# Reshaping a minibinder against a bacterial acyl-CoA transferase

Our target was a bacterial acyl-CoA transferase, or possibly one domain of it: MWLPIRKHPQPVVVARHSRFNQILLGILLSFSSWLWAETNPHHIALIYAHTPEELSRILDQAEAWADARQSYPEQAIALVLHGNEANAFVKHNYQMYRALVDKAAKLDAFNVVDIKICETWMGINRIRRDQLPAFVDTVPFGPAEEERLIESGYQQF

Our starting binder had 65 residues: SLEEERRFMRRLKKEVQAEAKAIDAEAKELAGGDPELQRRLYREFNLPLIAVFERAVDAFRASQQ

Let's get our bearings on the site. The binder's first helix ran from the target's D130, A134 and K91, past D108 and F110, to Y72. Its second helix ran back from the target's Q70–Y72 loop, over F110 and K106, to D102 and Y94.

Every structure and outcome here was computed, and none was measured in the lab. Each trial applied one or more swaps to the best design so far, which we'll call the incumbent.

## Trial 1: D24A

We began in the first helix, where the binder's D24 lay against the target's Y72 and hydrogen-bonded to its backbone. With D24A, predicted affinity rose, and this became the incumbent. The binder repositioned, bringing A24 against the target's S71 and binder A20 against F110. Perhaps a small, uncharged side chain let the helix settle closer, repaying the lost bond.

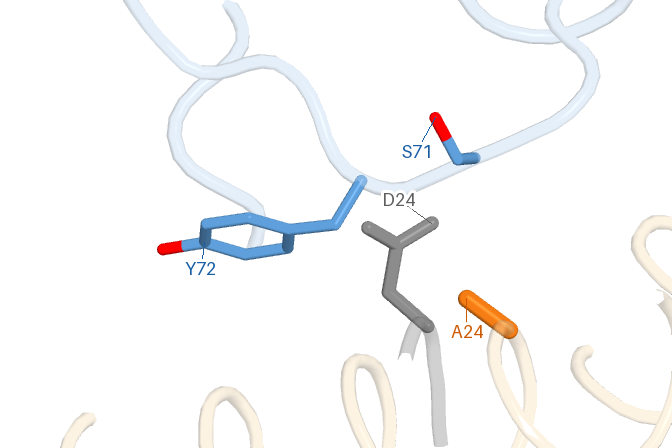
D24A beside the target's S71 and Y72, with the old side chain gray, the new one orange and target residues blue. These views use one predicted model apiece and draw its polar contacts as dashes; only those that persist from model to model count as bonds in the text.

## Trial 2: L2E

Near the binder's N-terminus, L2 rested on the target's R129, D130 and A134. L2E was predicted to weaken binding sharply. Glutamate kept only the D130 contact, setting one negative charge beside another, and that repulsion probably helped displace the binder.

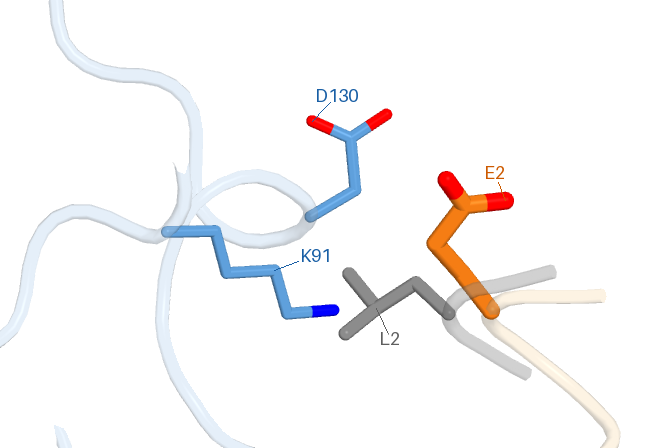
L2E with the target's K91 and D130, the old binder overlaid on the new pose.

## Trial 3: L2D/F53V

This trial changed L2 again, along with the second helix's F53, which covered the target's A105, K106 and A109. For predicted binding, the pair was strongly detrimental. D2 touched only D130, and V53 met F110 in place of its old partners. Another acid beside D130 and a smaller hydrophobe were both plausible culprits, but we couldn't separate them.

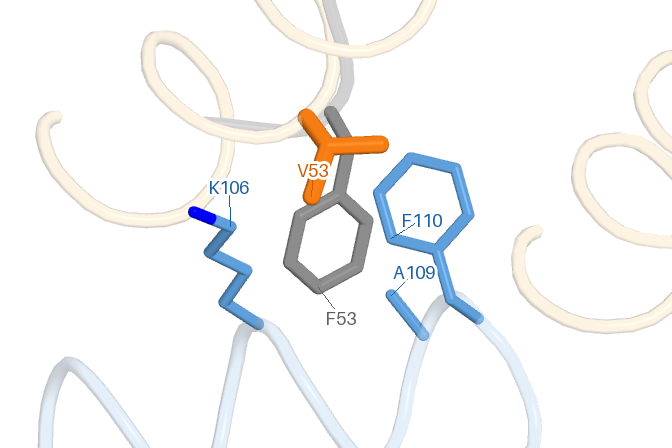
F53V with the target's K106, A109 and F110, the old binder overlaid on the new pose.

## Trial 4: M9P/A20L

In the first helix, the binder's M9 touched the target's A134, and A20 touched F110. Computed affinity for M9P/A20L fell far below the incumbent's. The variant could not be placed reliably, leaving no contacts to read. Proline may have disrupted the helix, or leucine may have crowded a tight space.

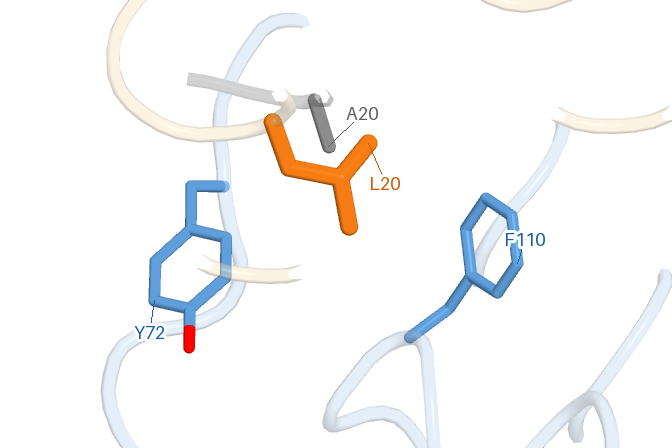
A20L with the target's Y72 and F110.

## Trial 5: E5D

The binder's E5 formed a salt bridge with the target's K91, lay against P133 and A134, and hydrogen-bonded to the A134 backbone. E5D weakened modelled binding greatly. Aspartate merely grazed A134, and the binder moved. The charge was the same, so the likely problem was reach: one methylene too few.

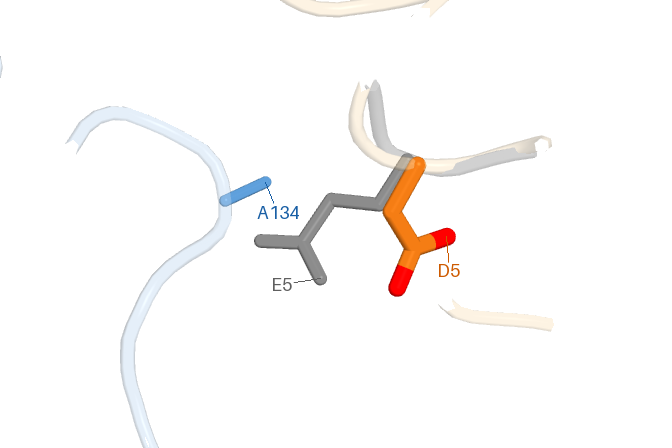
E5D with the target's A134, the old binder overlaid on the new pose.

## Trial 6: Q38H

In the second helix, the binder's Q38 leaned on the target's Q70. For predicted binding, Q38H was roughly neutral, and the incumbent stayed. Histidine kept that contact despite some movement of the binder, suggesting that another medium-sized polar residue could serve.

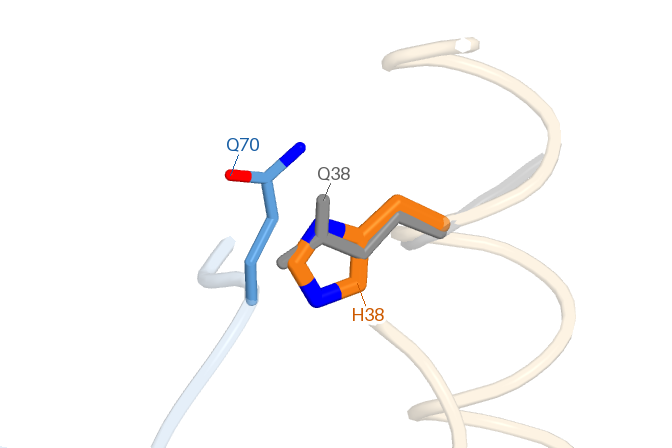
Q38H with the target's Q70, the old binder overlaid on the new pose.

## Trial 7: E54P

Farther along that helix, the binder's E54 had no consistent partner on the target. With E54P, predicted affinity dropped steeply. Proline only brushed the target's D102, while the distant binder residues L2 and E5 lost interactions with A134. Lacking a backbone NH, proline probably distorted the helix and disturbed the whole fit.

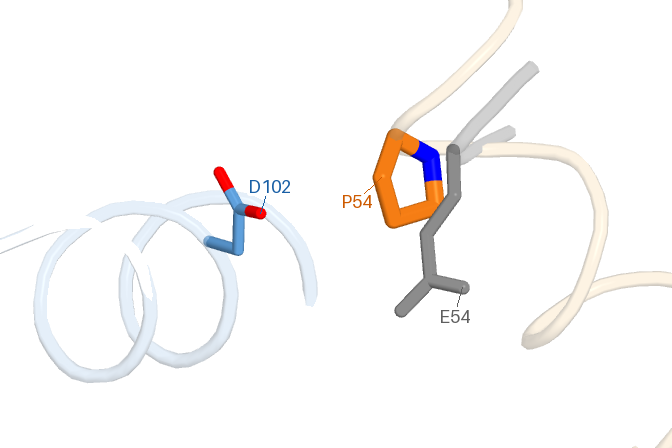
E54P with the target's D102, the old binder overlaid on the new pose.

## Trial 8: P35T

The binder's P35 made a hydrogen bond to the target's Q70 through its backbone. P35T left computed binding about unchanged and was not kept. Threonine made only glancing contact with Q70, so that bond was apparently dispensable.

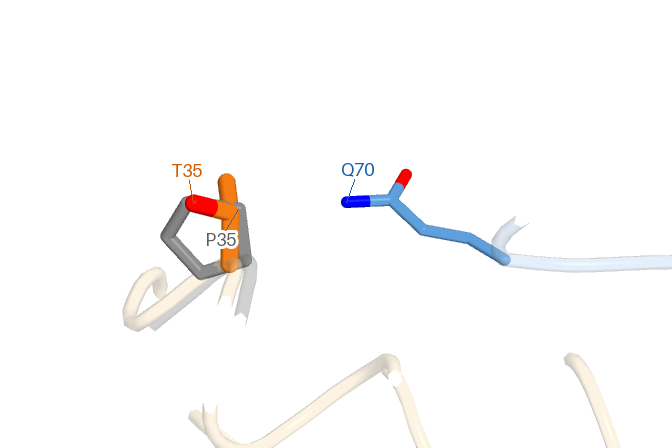
P35T with the target's Q70.

## Trial 9: Q17D

Back in the first helix, the binder's Q17 touched the target's Y72 and hydrogen-bonded both to it and to the A109 backbone. For modelled binding, Q17D was severely detrimental. Aspartate held on to Y72 but lost A109, and binder A20 left F110. A carboxylate cannot donate a hydrogen bond as glutamine's amide can, which may explain the cost.

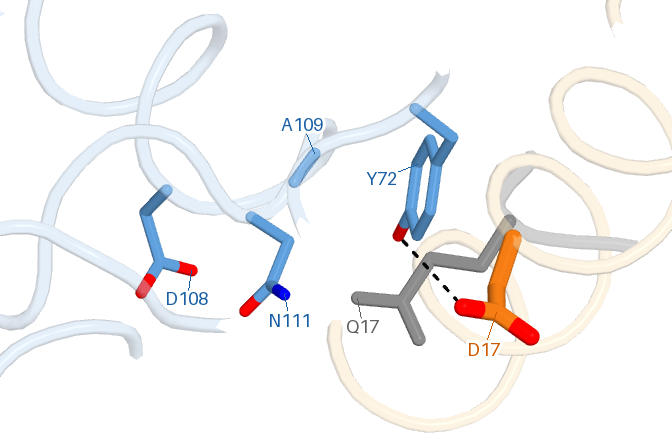
Q17D among the target's Y72, D108, A109 and N111.

## Trial 10: E5R

We returned to the binder's E5, the partner of the target's K91, P133 and A134. The E5R variant had far lower predicted affinity than the incumbent. No dependable arrangement of the complex emerged, but arginine would presumably repel K91. Together with E5D, this suggested that both charge and length mattered.

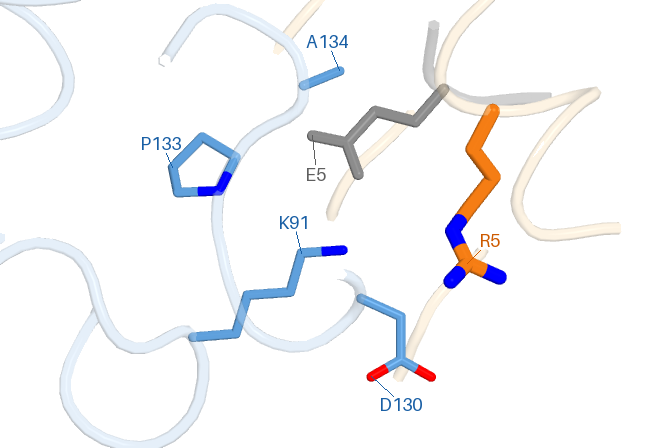
E5R among the target's K91, D130, P133 and A134.

## Trial 11: Q17H/F53G

Here the swaps fell on Q17, which linked the target's Y72 and A109, and F53, which covered A105, K106 and A109. Together they were predicted to weaken binding drastically. H17 just skimmed the target's P73, E74 and N111, G53 hardly reached F110, and binder E5 lost its bridge to K91. Either swap could have been responsible, since each gave up its old contacts, and glycine also tends to loosen helices.

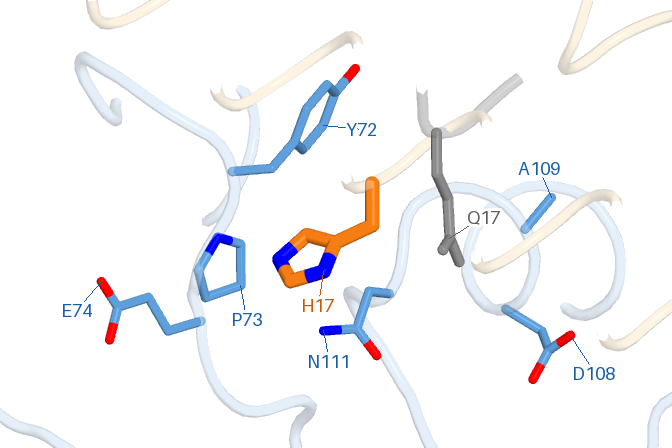
Q17H among the target's Y72, P73, E74, D108, A109 and N111.

## Trial 12: K21A/L49K

The binder's K21 lay along the target's Y72, and L49 sat against F110. For computed binding, K21A/L49K was highly detrimental. A21 scarcely reached Y72, and K49 found no lasting partner. Both aromatic rings lost some cover, which probably hurt, though we couldn't apportion the damage.

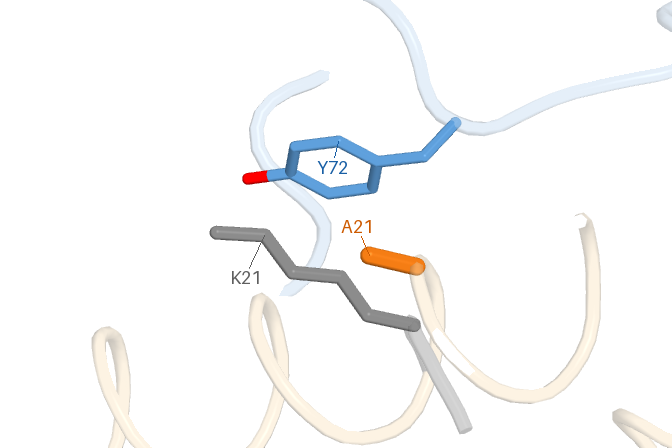
K21A with the target's Y72.

## Trial 13: R39E

In the second helix, the binder's R39 stretched across the target's A68, R69 and Q70. With R39E, expected affinity fell a long way. Glutamate retained only A68 as the binder shifted. The shorter side chain covered less of the loop, and its negative charge may have been unwelcome near the target's D67.

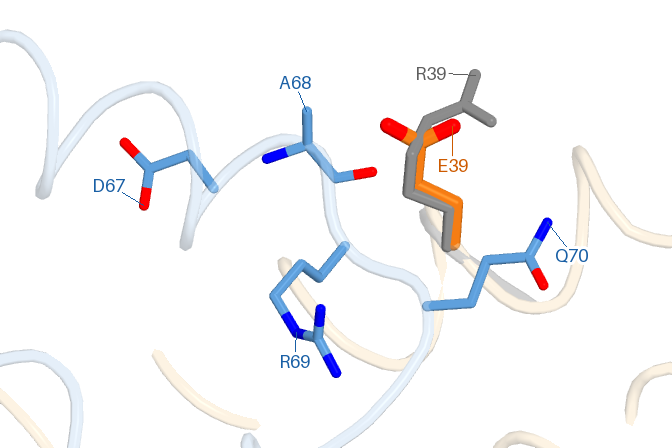
R39E with the target's D67, A68, R69 and Q70, the old binder overlaid on the new pose.

## Trial 14: I50R

The binder's I50 nestled against the target's F110. I50R weakened predicted binding substantially. Now, arginine did gain a salt bridge to D67 and touched both K106 and F110. But the binder moved, loosening its hold on A134 and S71. A long, charged side chain likely fitted this hydrophobic spot too poorly for the bridge to compensate.

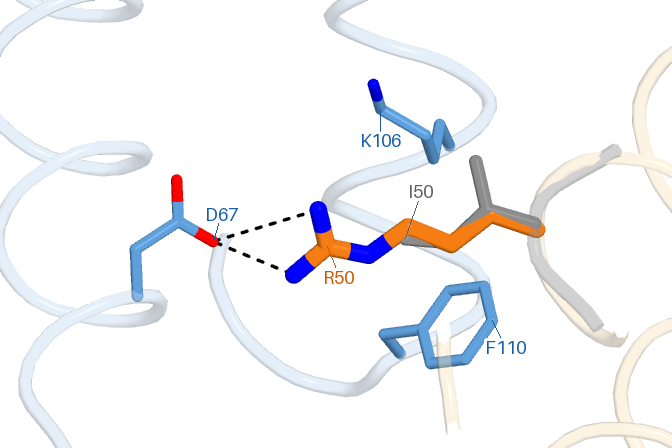
I50R with the target's D67, K106 and F110.

## Trial 15: R6Q/F53L

The binder's R6 touched the target's A134, close to the similarly charged R129, while F53 covered A105, K106 and A109. For modelled binding, R6Q/F53L was very detrimental. Removing a repulsion while keeping a hydrophobe might sound harmless, yet the binder's placement became uncertain, so contacts could not explain the result.

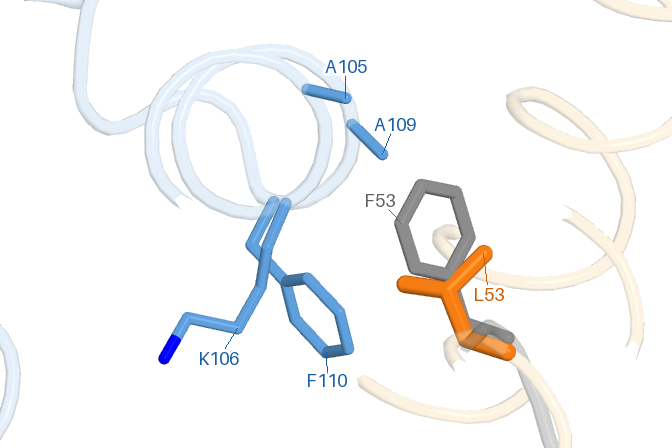
F53L with the target's A105, K106, A109 and F110, the variant overlaid on the earlier design's pose.

## Trial 16: E54F

We came back to the binder's E54, still without a regular target contact. With E54F, predicted affinity increased, and it joined D24A in a new incumbent. The binder adjusted, and the ring lay against the target's D102 and K106. Unlike proline, phenylalanine could probably preserve the helix while burying more surface, including the lysine's aliphatic stem.

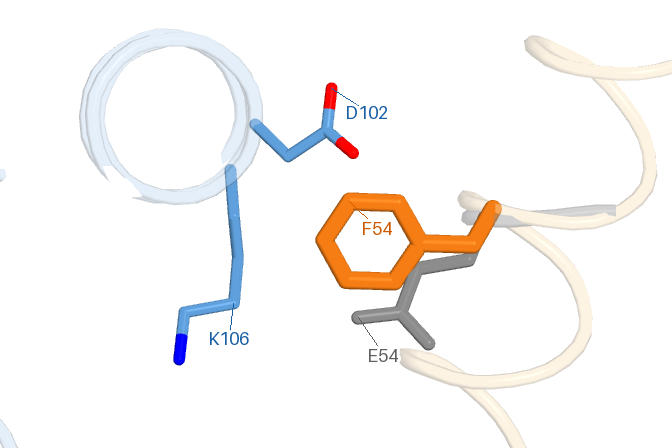
E54F with the target's D102 and K106, the old binder overlaid on the new pose.

## Trial 17: Y42F/R43H

In the second helix, Y42 touched the target's Q70 and S71 and hydrogen-bonded to the Y72 backbone, while R43 only grazed D67. Y42F/R43H was predicted to strengthen binding, and both swaps were carried forward. F42 lay across Q70, S71 and Y72, and H43 still just grazed D67. Binder N46 picked up Y72 as Q17 released it, and F53 reached F110. Closer packing may have helped, but neither swap could be credited alone.

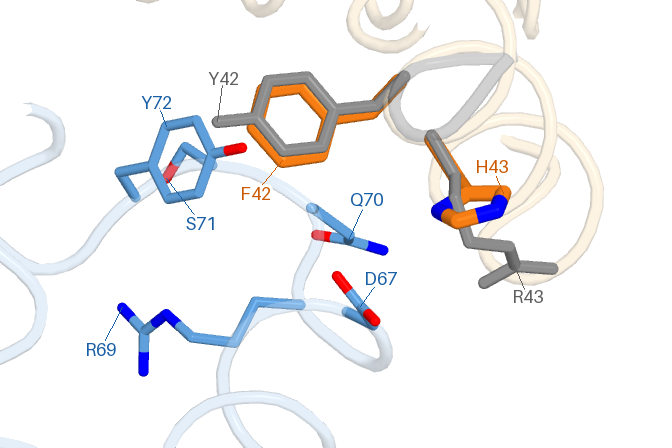
Y42F/R43H with the target's D67, R69, Q70, S71 and Y72.

## Trial 18: F42R

The binder's new F42 spanned the target's Q70, S71 and Y72. For computed binding, F42R was about neutral, so phenylalanine stayed. Arginine covered the same residues and added hydrogen bonds to the backbones of A66 and R69. Binder N46 lost Y72 and F53 lost F110, however, so gains and losses may have cancelled.

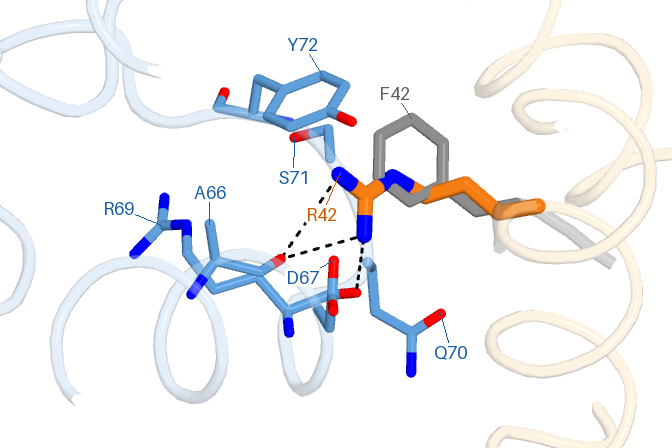
F42R with the target's A66, D67, R69, Q70, S71 and Y72.

## Trial 19: Q38W

The binder's Q38 still rested on the target's Q70. With Q38W, predicted affinity dropped far below the incumbent's, and no trustworthy placement was found. Histidine had been tolerated in an earlier background, so tryptophan may simply have been too bulky.

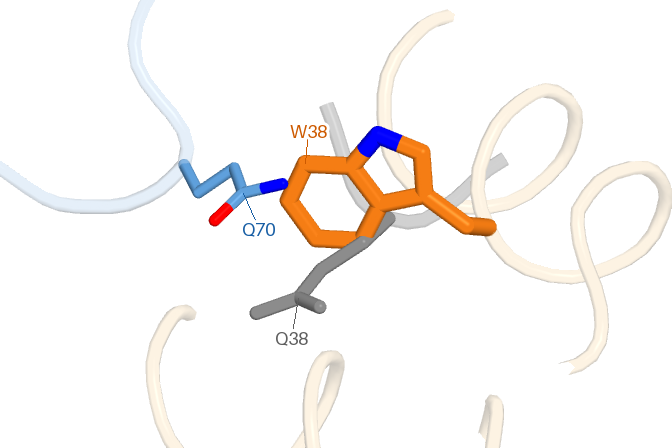
Q38W with the target's Q70, the variant overlaid on the earlier design's pose.

## What this target wants from a binder

The best design came from trial 17 and carried D24A/Y42F/R43H/E54F: SLEEERRFMRRLKKEVQAEAKAIAAEAKELAGGDPELQRRLFHEFNLPLIAVFFRAVDAFRASQQ

Its interface was modelled with confidence, and its predicted binding was far better than the starting design's.

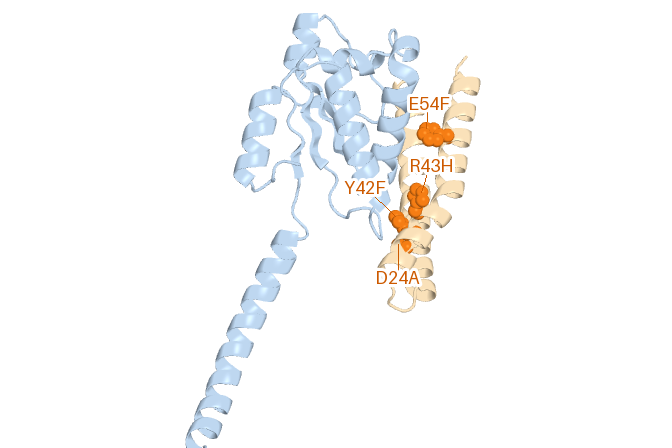
The whole final complex, with the target pale blue, the binder pale orange and side chains that differ from the start as orange spheres.

So what did the predictions favor? At the center, they favored hydrophobic cover for the target's A109 and F110, supplied by the binder's V16, A20, L49, I50 and F53. F54 extended that cover to K106 and D102, next to binder R61's bonds with D102 and Y94. Every variant lacking F53 fared badly, though each carried another swap too.

Along the first helix, they favored an uncharged hydrophobe at position 2, glutamate at 5 to reach the target's K91, and glutamine at 17 to bond with the A109 backbone. Around the target's Q70–Y72 loop, they favored a small alanine at binder position 24, a medium-sized polar residue at 38, arginine at 39, and a large side chain, phenylalanine or arginine, at 42.

They disfavored proline within the helices, an acid facing the target's D130, a shortened or charge-reversed residue at binder position 5, arginine at 50, and tryptophan at 38. Overall, the predictions rewarded a snug fit along both helices more than any single added salt bridge or hydrogen bond.